# An antibody Fv against the DNA-binding domain of BphR

The binder covers a patch of helices and neighboring strands on the GntR-type helix-turn-helix domain of BphR, a transcriptional regulator from Paraburkholderia xenovorans. All structures here are computed, and every change in binding is a prediction rather than a measurement.

Target: RSLIEATFQRLRADIVEGRLAAGSRLAIEDLKSRYEVSGGTVREALSLLVANNLVQTQAQRGFHVTPM

Starting Fv: VH: EVQLVESGGGLVQPGGSLRLSCAASGFSLSFYPIHWVRQAPGKGLEWVASITAFIGSTSYADSVKGRFTISADTSKNTAYLQMNSLRAEDTAVYYCARLELFMESLTMMILYWGQGTLVTVSS VL: DIQMTQSPSSLSASVGDRVTITCRASQSIGDNLAWYQQKPGKAPKLLIYSADYLQSGVPSRFSGSRSGTDFTLTISSLQPEDFATYYCQQVDLSLNVFTFGQGTKVEIK

Folding the sequences together gives this model.
Amino acid sequence: RSLIEATFQRLRADIVEGRLAAGSRLAIEDLKSRYEVSGGTVREALSLLVANNLVQTQAQRGFHVTPM
Amino acid sequence: EVQLVESGGGLVQPGGSLRLSCAASGFSLSFYPIHWVRQAPGKGLEWVASITAFIGSTSYADSVKGRFTISADTSKNTAYLQMNSLRAEDTAVYYCARLELFMESLTMMILYWGQGTLVTVSS
Amino acid sequence: DIQMTQSPSSLSASVGDRVTITCRASQSIGDNLAWYQQKPGKAPKLLIYSADYLQSGVPSRFSGSRSGTDFTLTISSLQPEDFATYYCQQVDLSLNVFTFGQGTKVEIK
Repeated sequence: RSLIEATFQRLRADIVEGRLAAGSRLAIEDLKSRYEVSGGTVREALSLLVANNLVQTQAQRGFHVTPM
Repeated sequence: EVQLVESGGGLVQPGGSLRLSCAASGFSLSFYPIHWVRQAPGKGLEWVASITAFIGSTSYADSVKGRFTISADTSKNTAYLQMNSLRAEDTAVYYCARLELFMESLTMMILYWGQGTLVTVSS
Repeated sequence: DIQMTQSPSSLSASVGDRVTITCRASQSIGDNLAWYQQKPGKAPKLLIYSADYLQSGVPSRFSGSRSGTDFTLTISSLQPEDFATYYCQQVDLSLNVFTFGQGTKVEIK
């Protein structure tokens, strides 16, 4: 759980600071490599980001950084 | 395990005030939005309000705007619904709820509900 | 504003019947719809998410489908524990939309 929250905070910081661009697609395999965590950790962190409207989902299109 | 426990319901006169609590466990409400949904006796479900504590965002149904205030105390992992200027039509069981991201569909849907707390507004 | 029109408001059925409940959205909502079951004195329980995905632990006699803005919950062979009230709900976090249908009460004939 603390690894999931740490990954969430790293992702949030990258989004807020523009290192992950608004509207850009987030691929789980890329995020696993970027943050050096498991796929399960990435999925849980993404779930937290979606719950907080920092990331959006679309069926067949996956996860995207929220526009704006 | 995710659990939500509502409290603070009771009998109150029209024009009165009441504060409901939603104690969360098994997750941090700092990161997950909390929703209030109510159900008048013999009636359907009505969404009331939500809070996303992390970004400080709140949202309200038109029927309660200006009268109800949702808030959170992240140190107690508890959300609150302050209900002012209560009316007879506010009589309901009040549930707190949390959404879940379903990975198979990439959709957010309410999965977790509390047991509810009854608010009765009556002279 | 998006409205969810649920029909019928009530129905009577016998054990073993096929039961169909419909929810219509006033405009396109994609697959952003859930179905809930609620028994008296209990909180709602999720049955179907994203229009046609069955929630874990829900019997396979429950199914959902979508055609355009029309959503259907089907119980293929009604069981005694299925007598309850059923609700559809639209959920869209980006739009802050959490609209419930008005419910369908399924009663013993």

Numbering runs sequentially along each chain, without an antibody numbering scheme. Each round modifies the baseline, the best design so far.

## The helical face and its borders

Round 1. Once heavy-chain S28W and F54W are made, the predicted interaction is severely undermined. In the baseline, Ser28 grazes target Glu5, while Phe54 rests against target Phe8, Arg12 and Asn52. The added bulk may be hard to accommodate, but the variant has no reliable pose to show where.

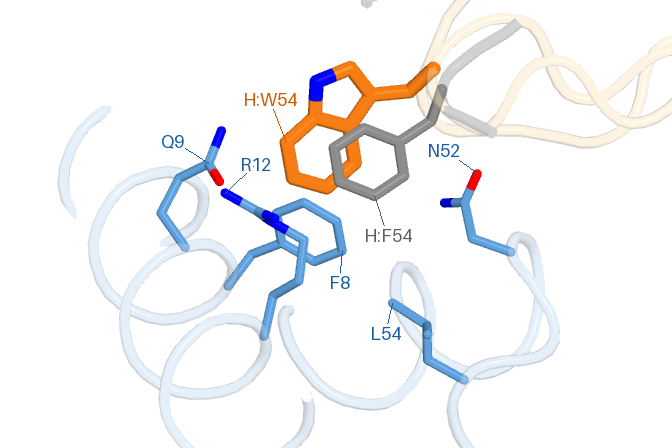
Heavy-chain F54W near target Phe8, Arg12 and Asn52, with the variant overlaid on the earlier pose, the old side chain gray, the new one orange and target residues blue. Each close-up shows one of several predicted models, with close polar atoms joined by dashes; the text counts only contacts that most of the models share.

Round 2. The heavy-chain I55N and L101Y variant loses much of the baseline's predicted strength. Ile55 only skims target Asn52, whereas Leu101, in CDR-H3, sits against target Ser47, Val50 and Phe63. A large, polar-tipped ring could fit poorly on this mostly nonpolar patch, though the variant cannot be placed with confidence.

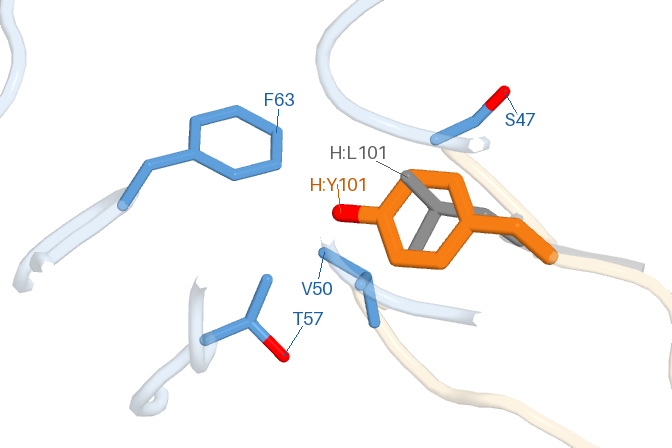
Heavy-chain L101Y beside target Ser47, Val50, Thr57 and Phe63.

Round 3. With heavy-chain Y32R and light-chain L93I, predicted affinity increases. Arg32, in CDR-H1, retains the tyrosine's contact with target Leu48 and adds a salt bridge to Glu44 and a hydrogen bond to Ser47. Light-chain Ile93 lies against target Asn53, where leucine only brushed Val50. Either change could help, and both enter the baseline.

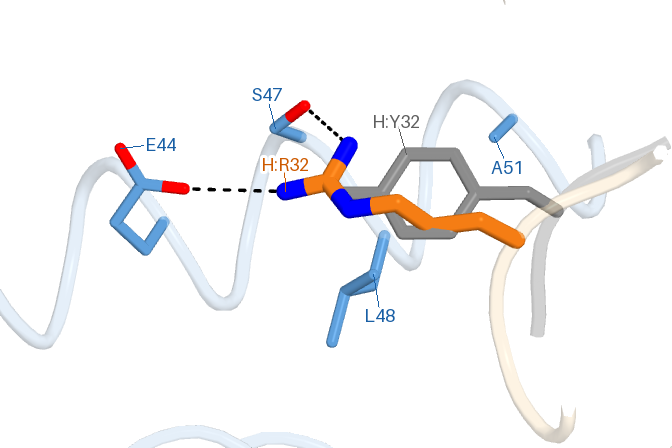
Heavy-chain Y32R with target Glu44, Ser47, Leu48 and Ala51.

Round 4. The computed effect of heavy-chain S30R and light-chain I93N on binding is positive. Arg30 just reaches target Gln9, where serine had no lasting contact. Asn93 trades packing on target Asn53 for glancing contacts with Val50, Ala51 and Asn53, and heavy-chain Phe31 loses target Gln9. These contacts do not explain the gain. Both substitutions carry forward.

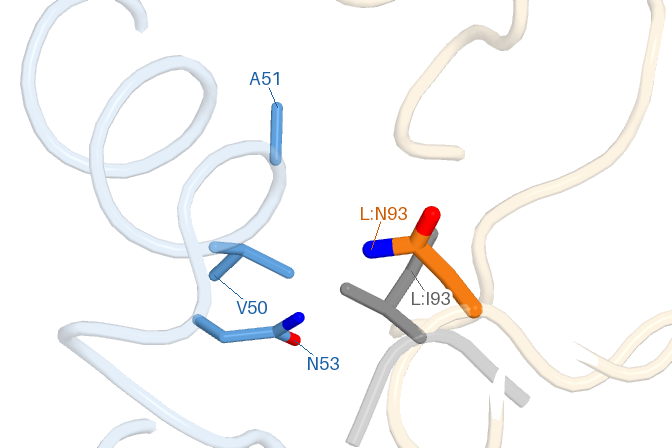
Light-chain I93N near target Val50, Ala51 and Asn53.

Round 5. Predicted binding deteriorates after heavy-chain F54W and M108V. Trp54 keeps target Phe8 and Arg12 but loses the phenylalanine's contact with Gln9. Met108 lay across target Val50 and Ala51, while the shorter valine scarcely reaches Val50. Reduced nonpolar packing is a plausible cause, and the baseline stands.

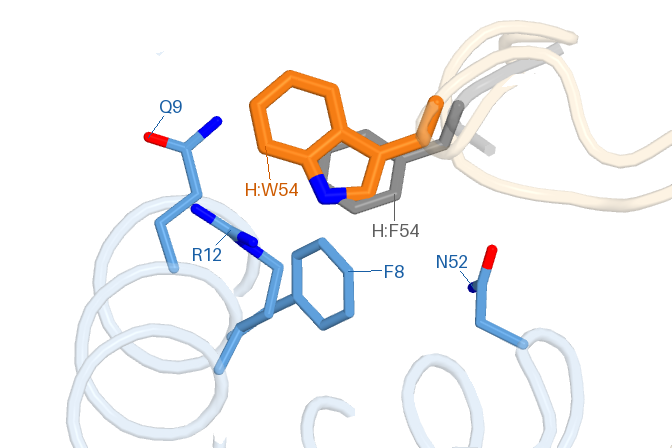
Heavy-chain F54W against target Phe8, Gln9, Arg12 and Asn52.

## The strands and the adjoining helix

Round 6. Once heavy-chain R32H and L106Q are made, the modelled interaction is greatly weakened. His32 keeps target Leu48 but loses the hydrogen bond to Ser47; the arginine's Glu44 salt bridge is already absent from this baseline.

Gln106 preserves the backbone hydrogen bond to target Thr57 and the packing on Gly62 and Phe63. It gives up packing on Thr57 while adding hydrogen bonds to the Arg61 and Gly62 backbone, and heavy-chain Thr107 picks up target Ala59. The new bonds may not repay the cost of taking a polar amide out of water. Neither substitution is kept.

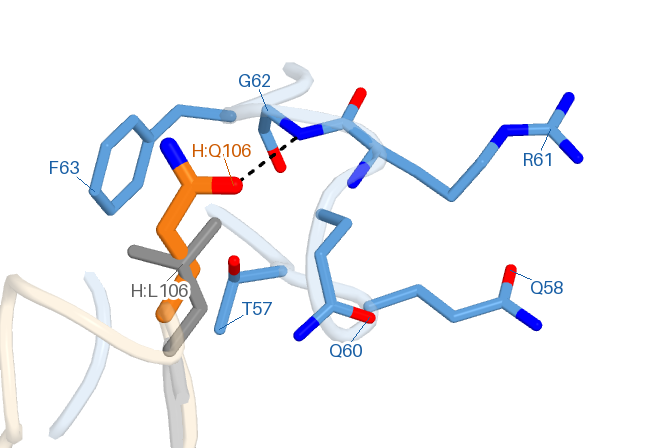
Heavy-chain L106Q beside target Thr57, Arg61, Gly62 and Phe63.

Round 7. The heavy-chain R32Q and M103F variant gains predicted strength over the baseline. Gln32 stays on target Leu48 without bonding to Ser47, so that bond appears dispensable. Phe103 keeps the methionine's contacts with target Arg43 and Phe63 and adds Ser47, while heavy-chain Thr52 settles against target Asn52. A flat ring should suit both an arginine and another aromatic, although its contribution is not isolated. Both substitutions join the baseline.

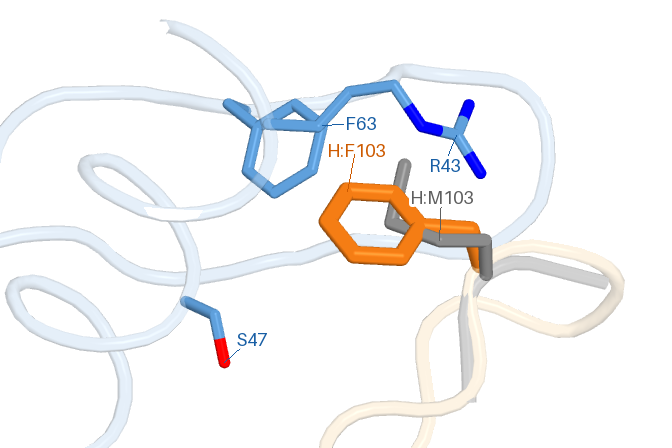
Heavy-chain M103F against target Arg43, Ser47 and Phe63.

Round 8. With heavy-chain L101M and light-chain L95S, predicted affinity decreases. Met101 holds target Ser47 and Phe63 but lets go of Val50, suggesting that leucine's branched end fits this patch better. Light-chain position 95 makes no stable target contact before or after, though an indirect effect is possible. The baseline is unchanged.

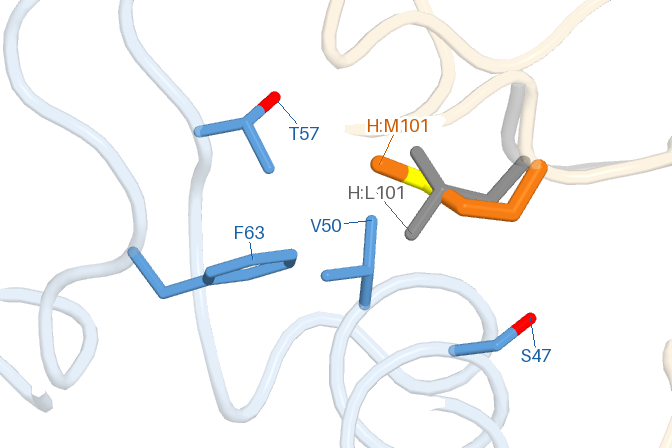
Heavy-chain L101M among target Ser47, Val50, Thr57 and Phe63.

Round 9. The computed effect of heavy-chain L101V and light-chain L95T is strongly negative. Val101 retains target Ser47 and Val50 but loses Phe63, and heavy-chain Met108 slips off target Ala51. Light-chain Thr95, like leucine, has no steady partner. Valine seems too short to span the patch, and the pair is dropped.

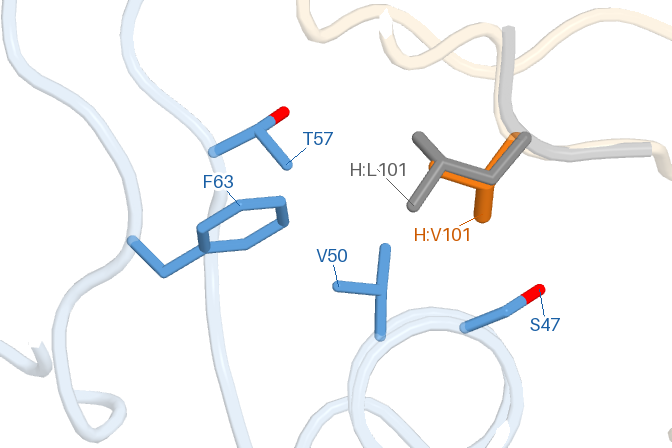
Heavy-chain L101V with target Ser47, Val50, Thr57 and Phe63.

## Around target Glu5 and Phe63

Round 10. Modelled binding deteriorates after heavy-chain S28K and I55K. Lys28 turns a faint contact with target Glu5 into packing and a salt bridge, while Lys55 loses the isoleucine's light touch on target Asn52. Heavy-chain Thr52 also leaves Asn52, although heavy-chain Ala53 gains a backbone hydrogen bond to it. An exposed salt bridge may be worth too little to offset this rearrangement. The baseline stays.

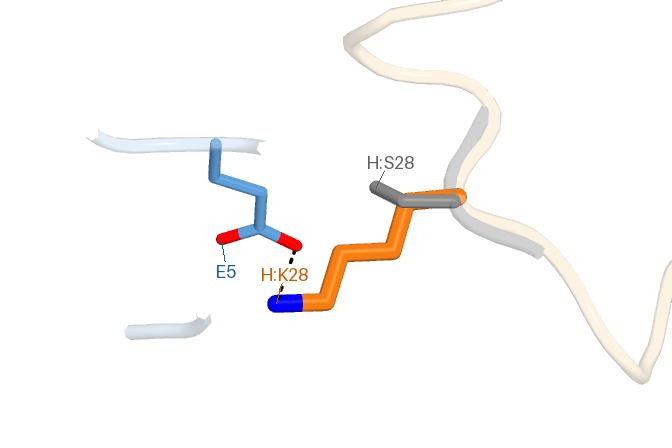
Heavy-chain S28K next to target Glu5.

Round 11. Once heavy-chain F103M and M109R are made, the predicted interaction is badly undermined. Met103 keeps target Arg43 and Phe63 but loses Ser47, and heavy-chain Gln32 comes off target Leu48. Neither methionine nor arginine at 109 holds the target, so any harm from the new charge is probably indirect, perhaps through the shape of CDR-H3. Both are discarded.

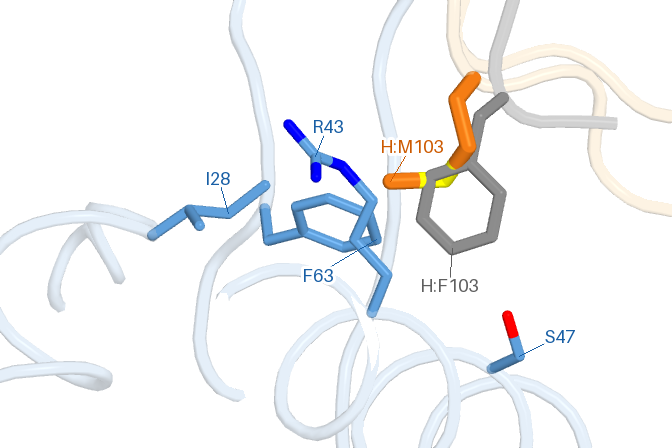
Heavy-chain F103M near target Ile28, Arg43, Ser47 and Phe63.

## Target Phe8, Leu48 and their neighbors

Round 12. The heavy-chain F31Y and L101W variant loses a great deal of predicted strength and yields no dependable pose. Baseline Phe31 nestles against target Glu5, Phe8 and Leu48, with a backbone hydrogen bond to Asn52, while Leu101 spans target Ser47, Val50 and Phe63. Crowding at either site could be responsible. The baseline holds.

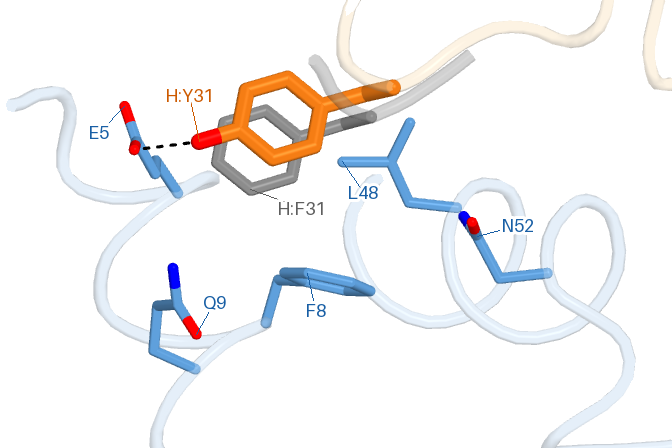
Heavy-chain F31Y with target Glu5, Phe8, Leu48 and Asn52.

Round 13. With heavy-chain F31R and Q32V, predicted affinity falls sharply. Arg31 forms a salt bridge with target Glu5, keeps Leu48 and reaches Ile4, but loses Phe8 and the backbone bond to Asn52. Val32 gives up the glutamine's contact with Leu48.

The changes spread. Heavy-chain Arg30 also pairs with target Glu5, heavy-chain Ile55 meets Asn52, and light-chain Asn93 bonds to the Ala51 backbone. Meanwhile heavy-chain Thr52, Phe54 and Leu101 lose target Asn52, Arg12 and Val50, respectively. The binder appears to shift, gaining charge pairs at the expense of packing, and the variant is set aside.

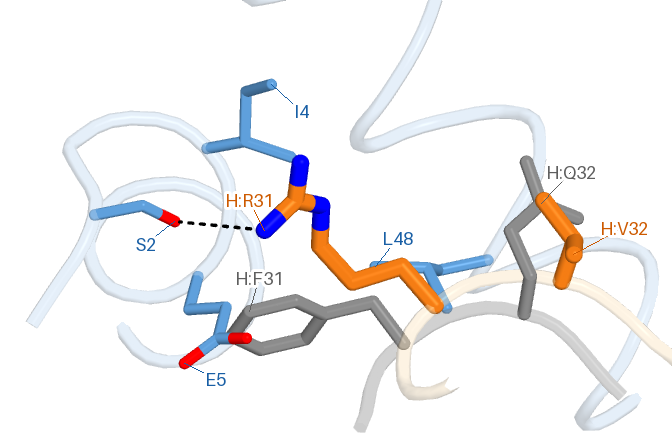
Heavy-chain F31R and Q32V near target Ile4, Glu5 and Leu48, with the old binder overlaid on the new pose.

Round 14. The computed effect of heavy-chain F31I and F103M is negative. Ile31 preserves the phenylalanine's contacts with target Glu5, Phe8 and Leu48 and its backbone bond to Asn52. Met103 again loses target Ser47. This supports a preference for a ring at 103, though isoleucine may also fill its site less well. Neither is retained.

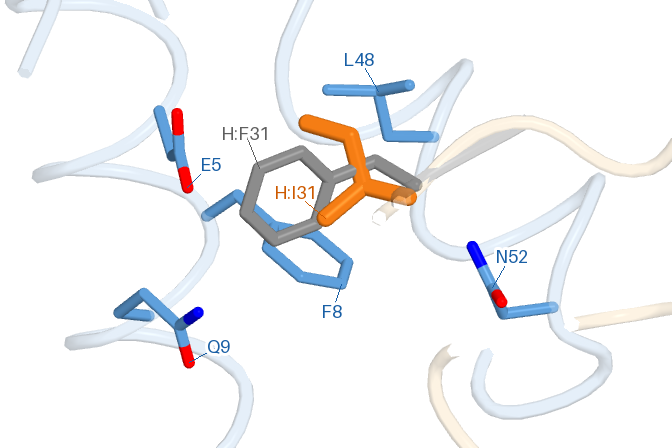
Heavy-chain F31I against target Glu5, Phe8, Leu48 and Asn52.

Round 15. Predicted binding deteriorates after heavy-chain Q32L and L101F. Leu32 touches target Leu48 as glutamine did. Phe101 keeps target Ser47, Val50 and Phe63 and adds Thr57, while heavy-chain Ile55 closes on target Asn52. The contacts do not account for the decline, and the baseline remains.

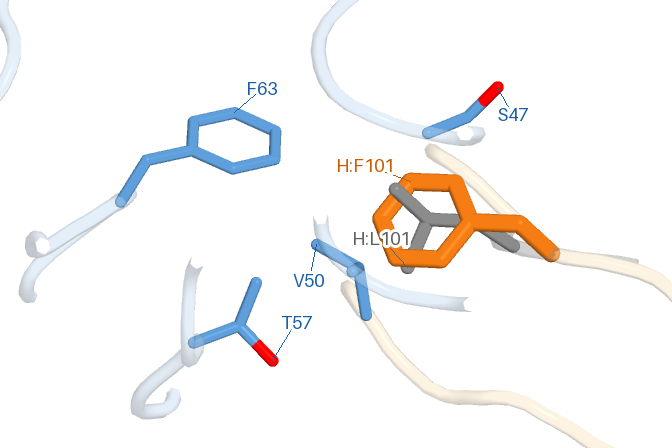
Heavy-chain L101F among target Ser47, Val50, Thr57 and Phe63.

## The whole interface

The best design comes from round 7 and carries heavy-chain S30R, Y32Q and M103F with light-chain L93N. It has a confidently modelled interface and is predicted to bind far better than the starting Fv.

Final Fv: VH: EVQLVESGGGLVQPGGSLRLSCAASGFSLRFQPIHWVRQAPGKGLEWVASITAFIGSTSYADSVKGRFTISADTSKNTAYLQMNSLRAEDTAVYYCARLELFFESLTMMILYWGQGTLVTVSS VL: DIQMTQSPSSLSASVGDRVTITCRASQSIGDNLAWYQQKPGKAPKLLIYSADYLQSGVPSRFSGSRSGTDFTLTISSLQPEDFATYYCQQVDNSLNVFTFGQGTKVEIK

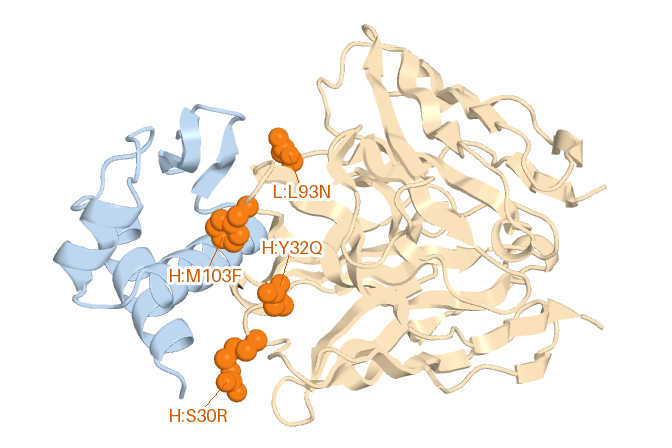
The final complex, with the target pale blue, the binder pale orange and side chains that differ from the start as orange spheres.

The predictions favor well-fitted nonpolar side chains on the heavy chain, with the caveat that every substitution is tested in a pair. On the helical face, they favor Phe31 against target Phe8 and Leu48, Phe54 against Phe8 and Arg12, and a residue at 32 that reaches Leu48, such as glutamine. Around target Phe63, they favor Leu101 bridging to Val50, Phe103 covering Arg43 and Ser47, and Leu106 lying along the strands, with Met108 nearby on Val50 and Ala51. The backbone hydrogen bonds from heavy-chain 31 to target Asn52 and from 106 to Thr57 appear worth preserving.

Polar residues are accommodated at the rim, at heavy-chain 30 and light-chain 93. The predictions argue against tryptophan at heavy-chain 54, resizing Leu101, shortening Met108, putting charge at 109, and trading nonpolar packing for hydrogen bonds or for salt bridges to target Glu5.